The target is a PIN domain protein from Blastomonas.

Target sequence: MQYLDTFVLVALLCREPRSEDVLTWLYRPETGPVAISKWTLVEFASALSLKLRTHSIAETDADRARAMLGDMLQNMLMVLPLTDRDFHDAAEFCAFWHLNLRGPDALHLAIASRLNLSLATFDRVQFVAAQHFDIPATIP

Starting nanobody, numbered sequentially along the chain: EVQLVESGGGLVQPGRSLTLSCAASGFTFSSFGTGWYRQAPGKQRELVAAIWGELTVYADSVKGRFTISRDNAKNSIYLQMNSLRPEDTALYYCAAISLRLGSWYWGQGTQVTVSS

Backbone model:
């Protein structure tokens, strides 16, 4: 099962430079089922708001992305809960200061680690941190 | 029951055009990811084109020559294949994907043969 970083989800729902790569990766039979978490939903809403504030998308584009997400949540995505352990583990990951890992990104790593999921990400810092902690990771 | 039925394959000369059709029943395309795959003899099945909302993707080898489209009223997808080459010879499959379950639904395939 693949656990999607927020920007991979953004690429599926908005036009991004990496949208074609993500879509191609998603349509490989070996990719398997995909999941996000409740943290991903918070970050997605924040990412859309930033895109609107910077005029990177129009309001109609944001409405379309929200509608597509709603359809995916009903039929295509699993939404995983967070636990107190996830916050504890994320703090421990962040203690490895050489990795330059930020709290929001460490939380995704903690969820993926707890559930033995493969993290799908474009973020090099997060990918390197995943390797350091023996968490499976894929670049779509 | 999900069923996918491809049609439109055949024997054509290089440089000619062909349109593949896939009619779906037992599901609505808006609820699934859909696309076209092909398998040449002795090779692995590969993605040719996919459609997801308003996004489309194409294999590099067909980009600019093939066009995927969707008709929601007919619950069908199409593949317009222009400037066909012998390398496009393959069994072409329509597919639908449930990402939540990791389930794949395949048609039986339609043969496309491009030769002189």
């Amino acid at each position: 099962m693949q656990y999607l970083d927020t920007f991979v989800l953004v690429a599926l729902l908005c036009r991004e430079p990496r949208s074609e790569d993500v879509l191609t990766w998603l349509y490989r039979p070996e990719t398997g089922p995909v999941a996000i978490s409740k943290w991903t939903l918070v970050e997605f809403a924040s990412a859309l708001s930033l895109k609107l504030r910077t005029h990177s998308i129009a309001e109609t584009d944001a409405d379309r992305a929200r509608a597509m997400l709603g359809d995916m949540l009903q039929n295509m995505l699993m939404v995983l809960p967070l636990t107190d352990r996830d916050f504890h583990d994320a703090a421990e990951f962040c203690a490895f200061w050489h990795l330059n890992l930020r709290g929001p990104d460490a939380l995704h790593l903690a969820i993926a680690s707890r559930l033995n999921l493969s993290l799908a990400t474009f973020d090099r810092v997060q990918f390197v941190a995943a390797q350091h902690f023996d968490i499976p990771a894929t670049i779509p | 029951e999900v069923q996918l039925v491809e049609s439109g394959g055949g024997l054509v000369q290089p440089g000619r055009s062909l349109t593949l059709s896939c009619a779906a029943s037992g599901f609505t395309f808006s609820s699934f990811g859909t696309g076209w795959y092909r398998q040449a003899p002795g090779k692995q099945r590969e993605l040719v084109a996919a459609i997801w909302g308003e996004l489309t993707v194409y294999a590099d080898s067909v980009k600019g020559r093939f066009t995927i489209s969707r008709d929601n009223a007919k619950n069908s997808i199409y593949l317009q294949m222009n400037s066909l080459r012998p390398e496009d010879t393959a069994l072409y499959y329509c597919a639908a994907i449930s990402l939540r379950l990791g389930s794949w639904y395949w048609g039986q395939g339609t043969q496309v043969t491009v030769s002189s």

All structures and outcomes below were computed rather than measured, so they are likely but unverified predictions.

## Val57→Ile

The Val57→Ile variant, in the binder's CDR2, was predicted to be inconsequential for binding. Valine already rested against the target's helical residues Glu20 and Leu23, and isoleucine also reached Thr24. The extra reach brought no clear gain, so the starting design remained the running best.

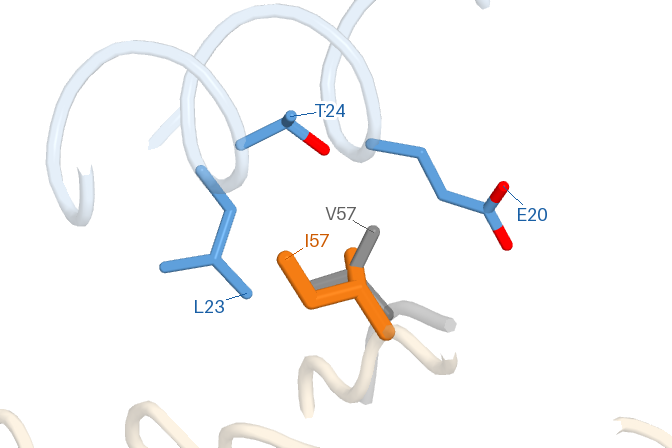
Val57→Ile, with the old side chain in gray, the new one in orange, and target residues Glu20, Leu23 and Thr24 in blue. These views use one predicted model apiece and draw its polar contacts as dashes; a bond that most other predictions lack is treated as absent in the text.

## Thr56→Asp

Relative to the running best, Thr56→Asp in CDR2 gave an equivalent predicted binder. Both side chains only grazed the target's Glu20 and Leu23. Elsewhere, binder Ser31 met target Asn75 and binder Arg100 met target Leu77, without evident benefit. Threonine stayed.

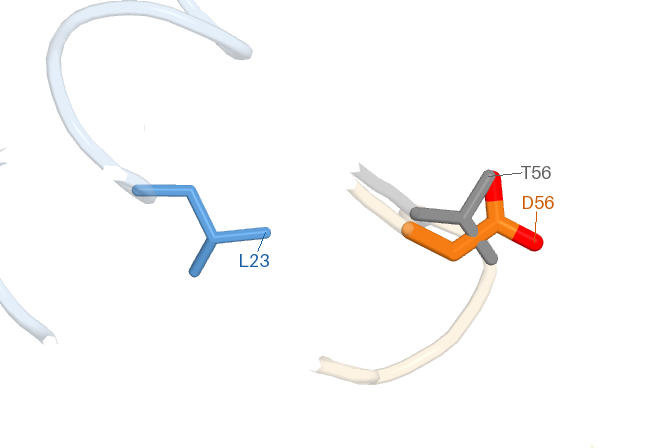
Thr56→Asp beside the target's Leu23.

## Ser31→Asn

Ser31→Asn, in CDR1, was computed to be neutral for binding. Serine brushed the target's Asn75 and Met76, whereas asparagine brushed Asp71. Trading one marginal contact for another probably changed little, and the mutation was not kept.

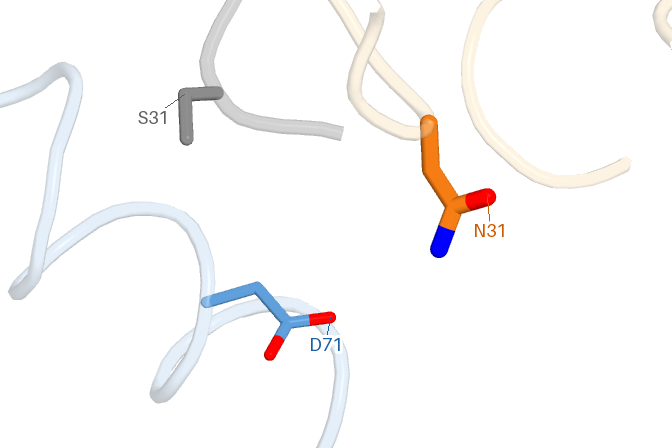
Ser31→Asn near the target's Asp71, with the old binder laid onto the new pose.

## Val57→Leu

Val57→Leu had no appreciable effect on predicted binding. Like isoleucine, leucine kept the target's Glu20 and Leu23 and added Thr24, while binder Leu55 also settled against target Leu23. Valine seemed to supply enough nonpolar surface for this patch, and it stayed.

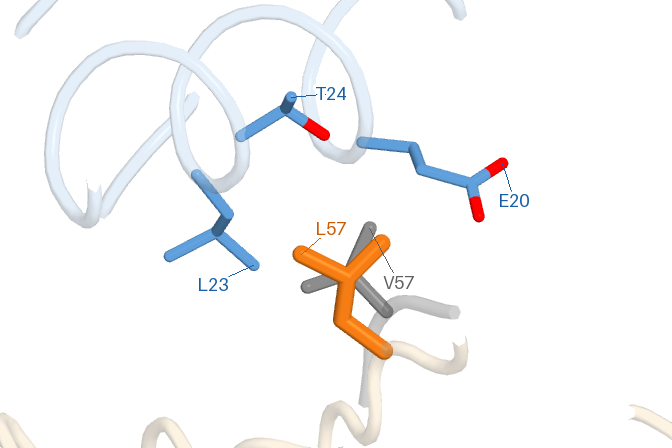
Val57→Leu with the target's Glu20, Leu23 and Thr24.

## Trp52→Val

The Trp52→Val mutation in CDR2 compromised predicted affinity and was dropped. Tryptophan had covered a broad hydrophobic patch formed by the target's Leu23, Leu26, Tyr27, Met68, Met72 and Met76. The valine variant could not be placed reliably on the target, leaving its contacts unknown. Perhaps this short side chain, which branches close to the backbone, could not reach the patch.

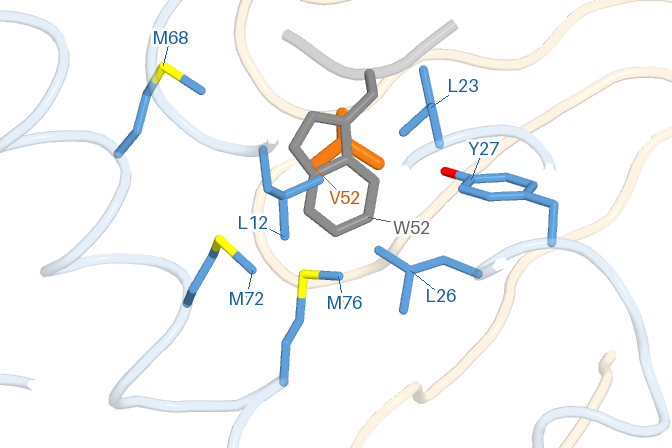
Trp52→Val among target residues including Leu23, Tyr27, Met68 and Met76.

## Trp52→Leu

Set against the running best, Trp52→Leu came out better in the prediction. Of tryptophan's partners on the target, leucine kept only Leu23 and Met76. Elsewhere, binder Ser31 gained target Asn75 and binder Arg100 gained target Leu77, while binder Leu99 lost its packing against target Val34.

Covering more of the patch was evidently not essential. Leucine reaches farther than valine but is less bulky than tryptophan, so it may have engaged the hydrophobic surface while letting the neighboring loops settle. This variant became the running best.

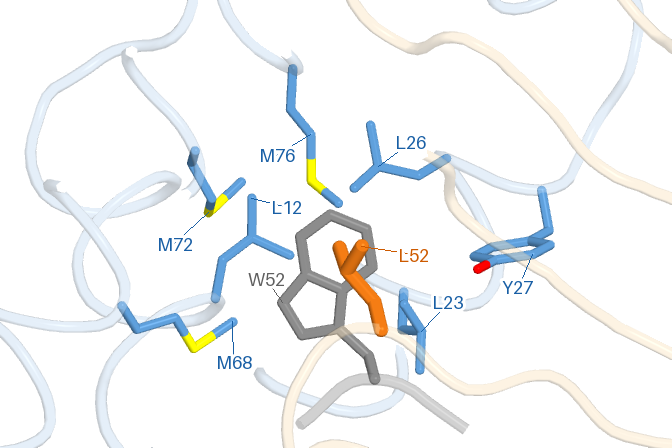
Trp52→Leu among target residues including Leu12, Leu23, Tyr27 and Met76.

## Trp104→Phe

The computed verdict on Trp104→Phe, in CDR3, was beneficial. In the running best, tryptophan lay against the target's Tyr27 and Pro29. Phenylalanine kept both and recovered Arg28, which tryptophan had contacted in the starting design. The smaller aromatic ring may have fitted this stretch more snugly, and it was carried forward with Leu52.

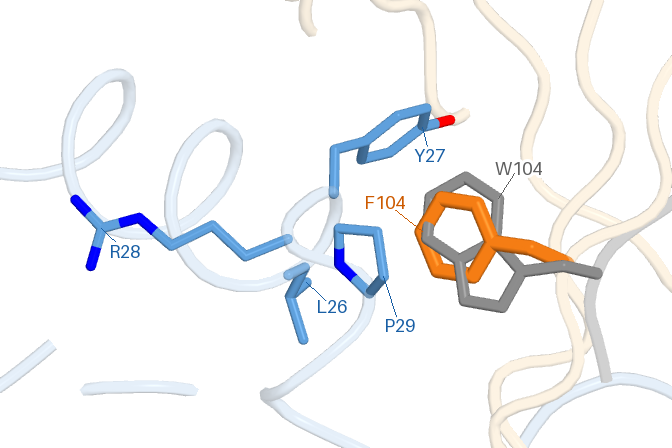
Trp104→Phe with the target's Leu26, Tyr27, Arg28 and Pro29.

## Gly33→Leu

Relative to the running best, Gly33→Leu in CDR1 made the nanobody a better predicted binder. Glycine, having no side chain, scarcely reached the target's Tyr27 and Met76, whereas leucine nestled against both and against Leu26. Binder Leu52 gave up target Met76, and binder Leu99 regained its packing against target Val34. The new side chain probably filled vacant space over the hydrophobic patch, and it joined Leu52 and Phe104 in the running best.

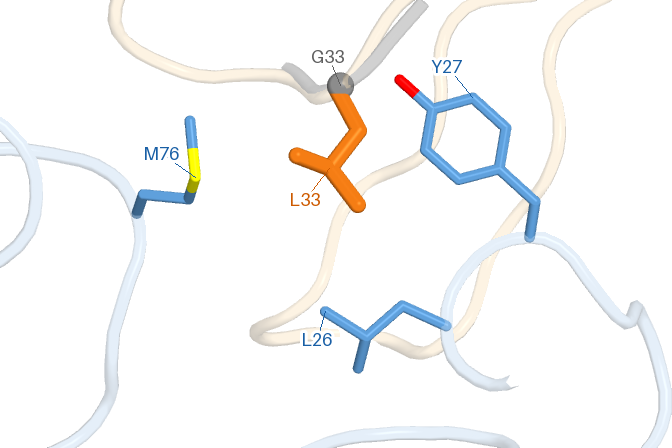
Gly33→Leu with the target's Leu26, Tyr27 and Met76.

## Ser30→Arg

Ser30→Arg, in CDR1, was neutral for modelled binding. Serine skimmed the target's Asn75 and Met76, while arginine formed a salt bridge with Asp71. Charges must shed some water to pair up, a cost that may have cancelled the attraction. Serine was retained.

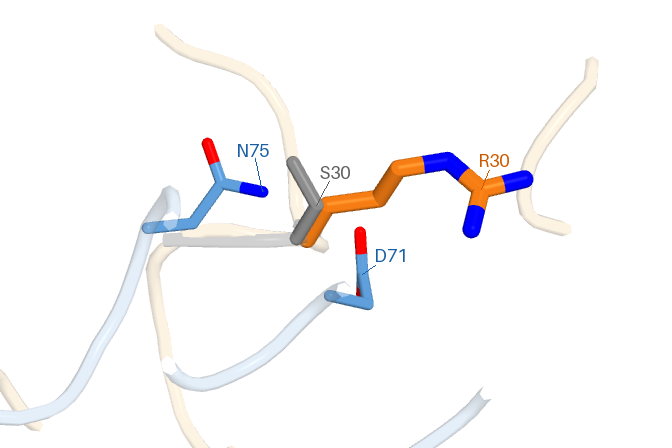
Ser30→Arg with the target's Asp71 and Asn75.

## Leu55→Phe

Against this target, Leu55→Phe in CDR2 was predicted to be unfavorable. Leucine sat against the target's helix at Ser19 and Leu23, but phenylalanine made only glancing contact with Leu12, Arg15 and Leu23. The flat, rigid ring apparently could not follow the surface as leucine did, and the running best was unchanged.

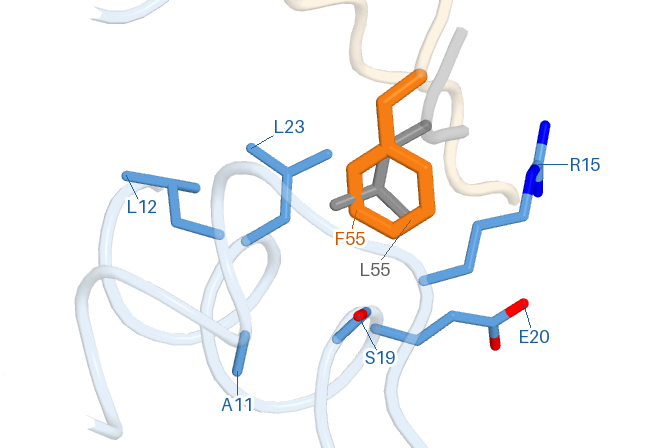
Leu55→Phe among target residues including Leu12, Arg15, Ser19 and Leu23.

## Glu54→Asp

The Glu54→Asp mutation in CDR2 left predicted affinity about the same. Glutamate lay along the target's Arg64 and formed a salt bridge with it, while the shorter aspartate hardly reached it. That suggested the bridge contributed little, though with nothing gained, glutamate stayed.

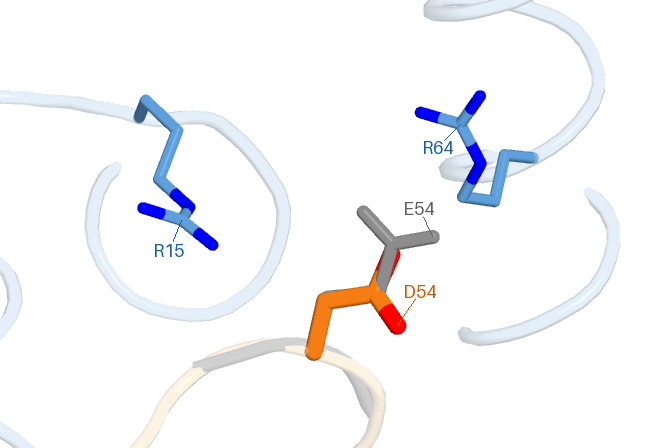
Glu54→Asp with the target's Arg15 and Arg64.

## Gly102→Asn

Compared with the running best, Gly102→Asn in CDR3 was computed to be worse. Glycine lightly touched the target's Gly32 and Pro33, and asparagine pressed against Pro33. In the binder's CDR1, Ser30 gained a hydrogen bond to target Asp71, while Ser31 and Phe32 engaged target Asn75 by hydrogen bonding and packing, respectively.

However, binder Tyr37 lost its hydrogen bond and packing with target Tyr27, and binder Ala50 lost target Leu23. The added side chain may have tilted the nanobody away from these more valuable contacts. Glycine was kept.

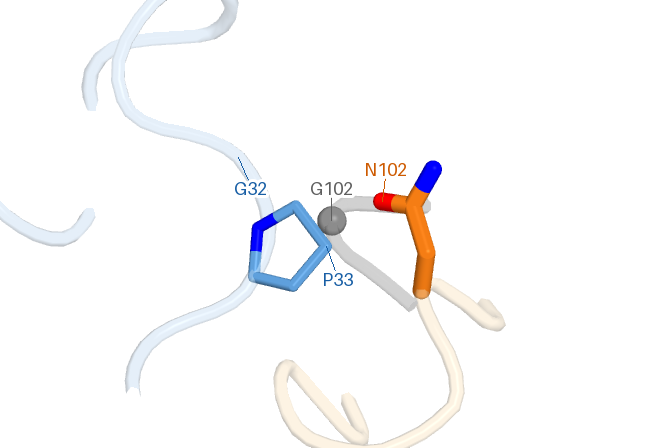
Gly102→Asn with the target's Gly32 and Pro33.

## Leu99→Ile

The Leu99→Ile variant in CDR3 was inconsequential in the prediction and was set aside. Both isomers contacted the target's Val34 and Met76 and made a backbone-to-backbone hydrogen bond with Val34. Binder Arg100 gained a backbone bond with target Met76 and contact with Met78, but the contacts did not explain why this brought no benefit.

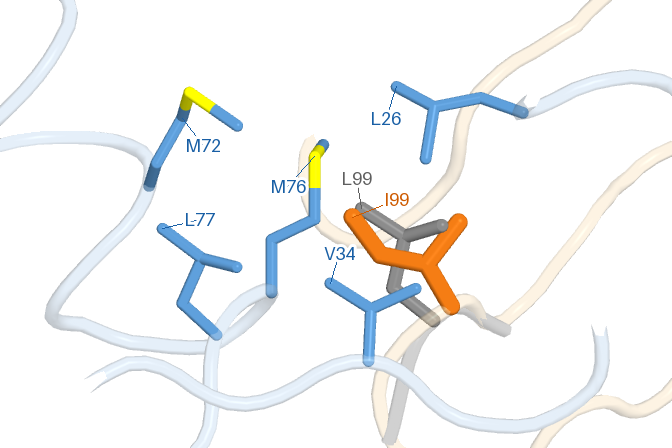
Leu99→Ile among target residues including Leu26, Val34 and Met76.

## Ile51→Met

Ile51→Met in CDR2 gave a predicted binder equivalent to the running best. The backbone hydrogen bond to the target's Tyr27 survived, as might be expected when only a side chain changes. Binder Leu52 lost target Leu23 and binder Glu54 lost its salt bridge with target Arg64, at no clear cost. Isoleucine stayed.

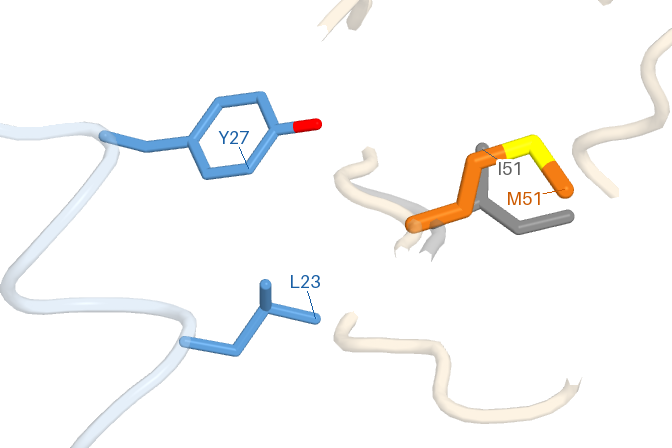
Ile51→Met with the target's Leu23 and Tyr27.

## Thr56→Ile

Thr56→Ile, in CDR2, was predicted to be neutral for binding and was not adopted. Threonine grazed the target's Glu20 and Leu23, and isoleucine grazed only Glu20. With polar, charged and hydrophobic residues faring alike, this side chain appeared to contribute little.

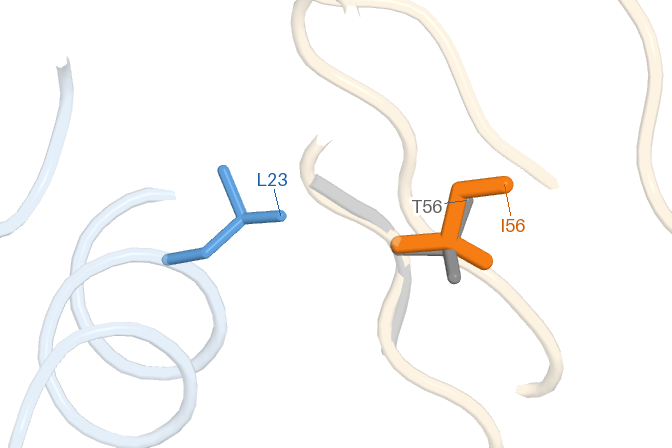
Thr56→Ile beside the target's Leu23.

## Ser31→Phe

Ser31→Phe in CDR1 had no clear effect on computed binding. Serine by now rested against the target's Asn75, and phenylalanine did the same. That polar partner probably offered the ring little hydrophobic surface to bury, and serine remained.

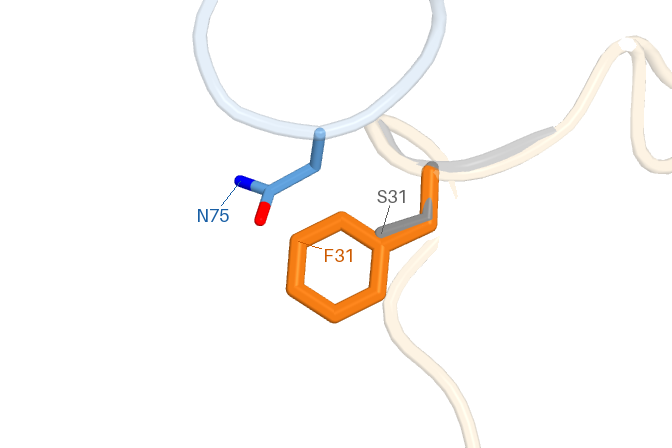
Ser31→Phe beside the target's Asn75.

## The overall best

The best design combined Gly33→Leu, Trp52→Leu and Trp104→Phe. It was predicted to be far better than the starting nanobody, with a confidently modelled interface.

Final sequence: EVQLVESGGGLVQPGRSLTLSCAASGFTFSSFLTGWYRQAPGKQRELVAAILGELTVYADSVKGRFTISRDNAKNSIYLQMNSLRPEDTALYYCAAISLRLGSFYWGQGTQVTVSS

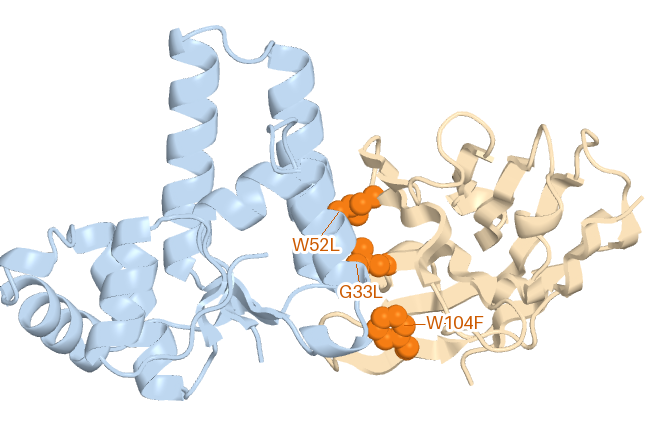
The final complex, with the target in pale blue, the binder in pale orange, and side chains that differ from the start as orange spheres.

## What this target wants from a binder

The predictions favored well-fitted hydrophobic side chains around the target's Leu23, Tyr27 and Met76. On the binder, that meant leucine at positions 33, 52 and 55, phenylalanine at 104, leucine or isoleucine at 99, and any of valine, leucine or isoleucine at 57. The target's Tyr27 appeared to be the hub, surrounded by binder Leu33, Leu47, Ala50, Ile97 and Phe104 and hydrogen-bonded to binder Thr34, Tyr37 and Ile51.

Changes at binder positions 30, 31, 51, 54 and 56 mattered little, even when they made or broke a salt bridge. The predictions argued against shrinking position 52 to valine, placing phenylalanine at 55, or replacing Gly102 with asparagine, which added contacts elsewhere but loosened the modelled hold on the target's Tyr27 and Leu23.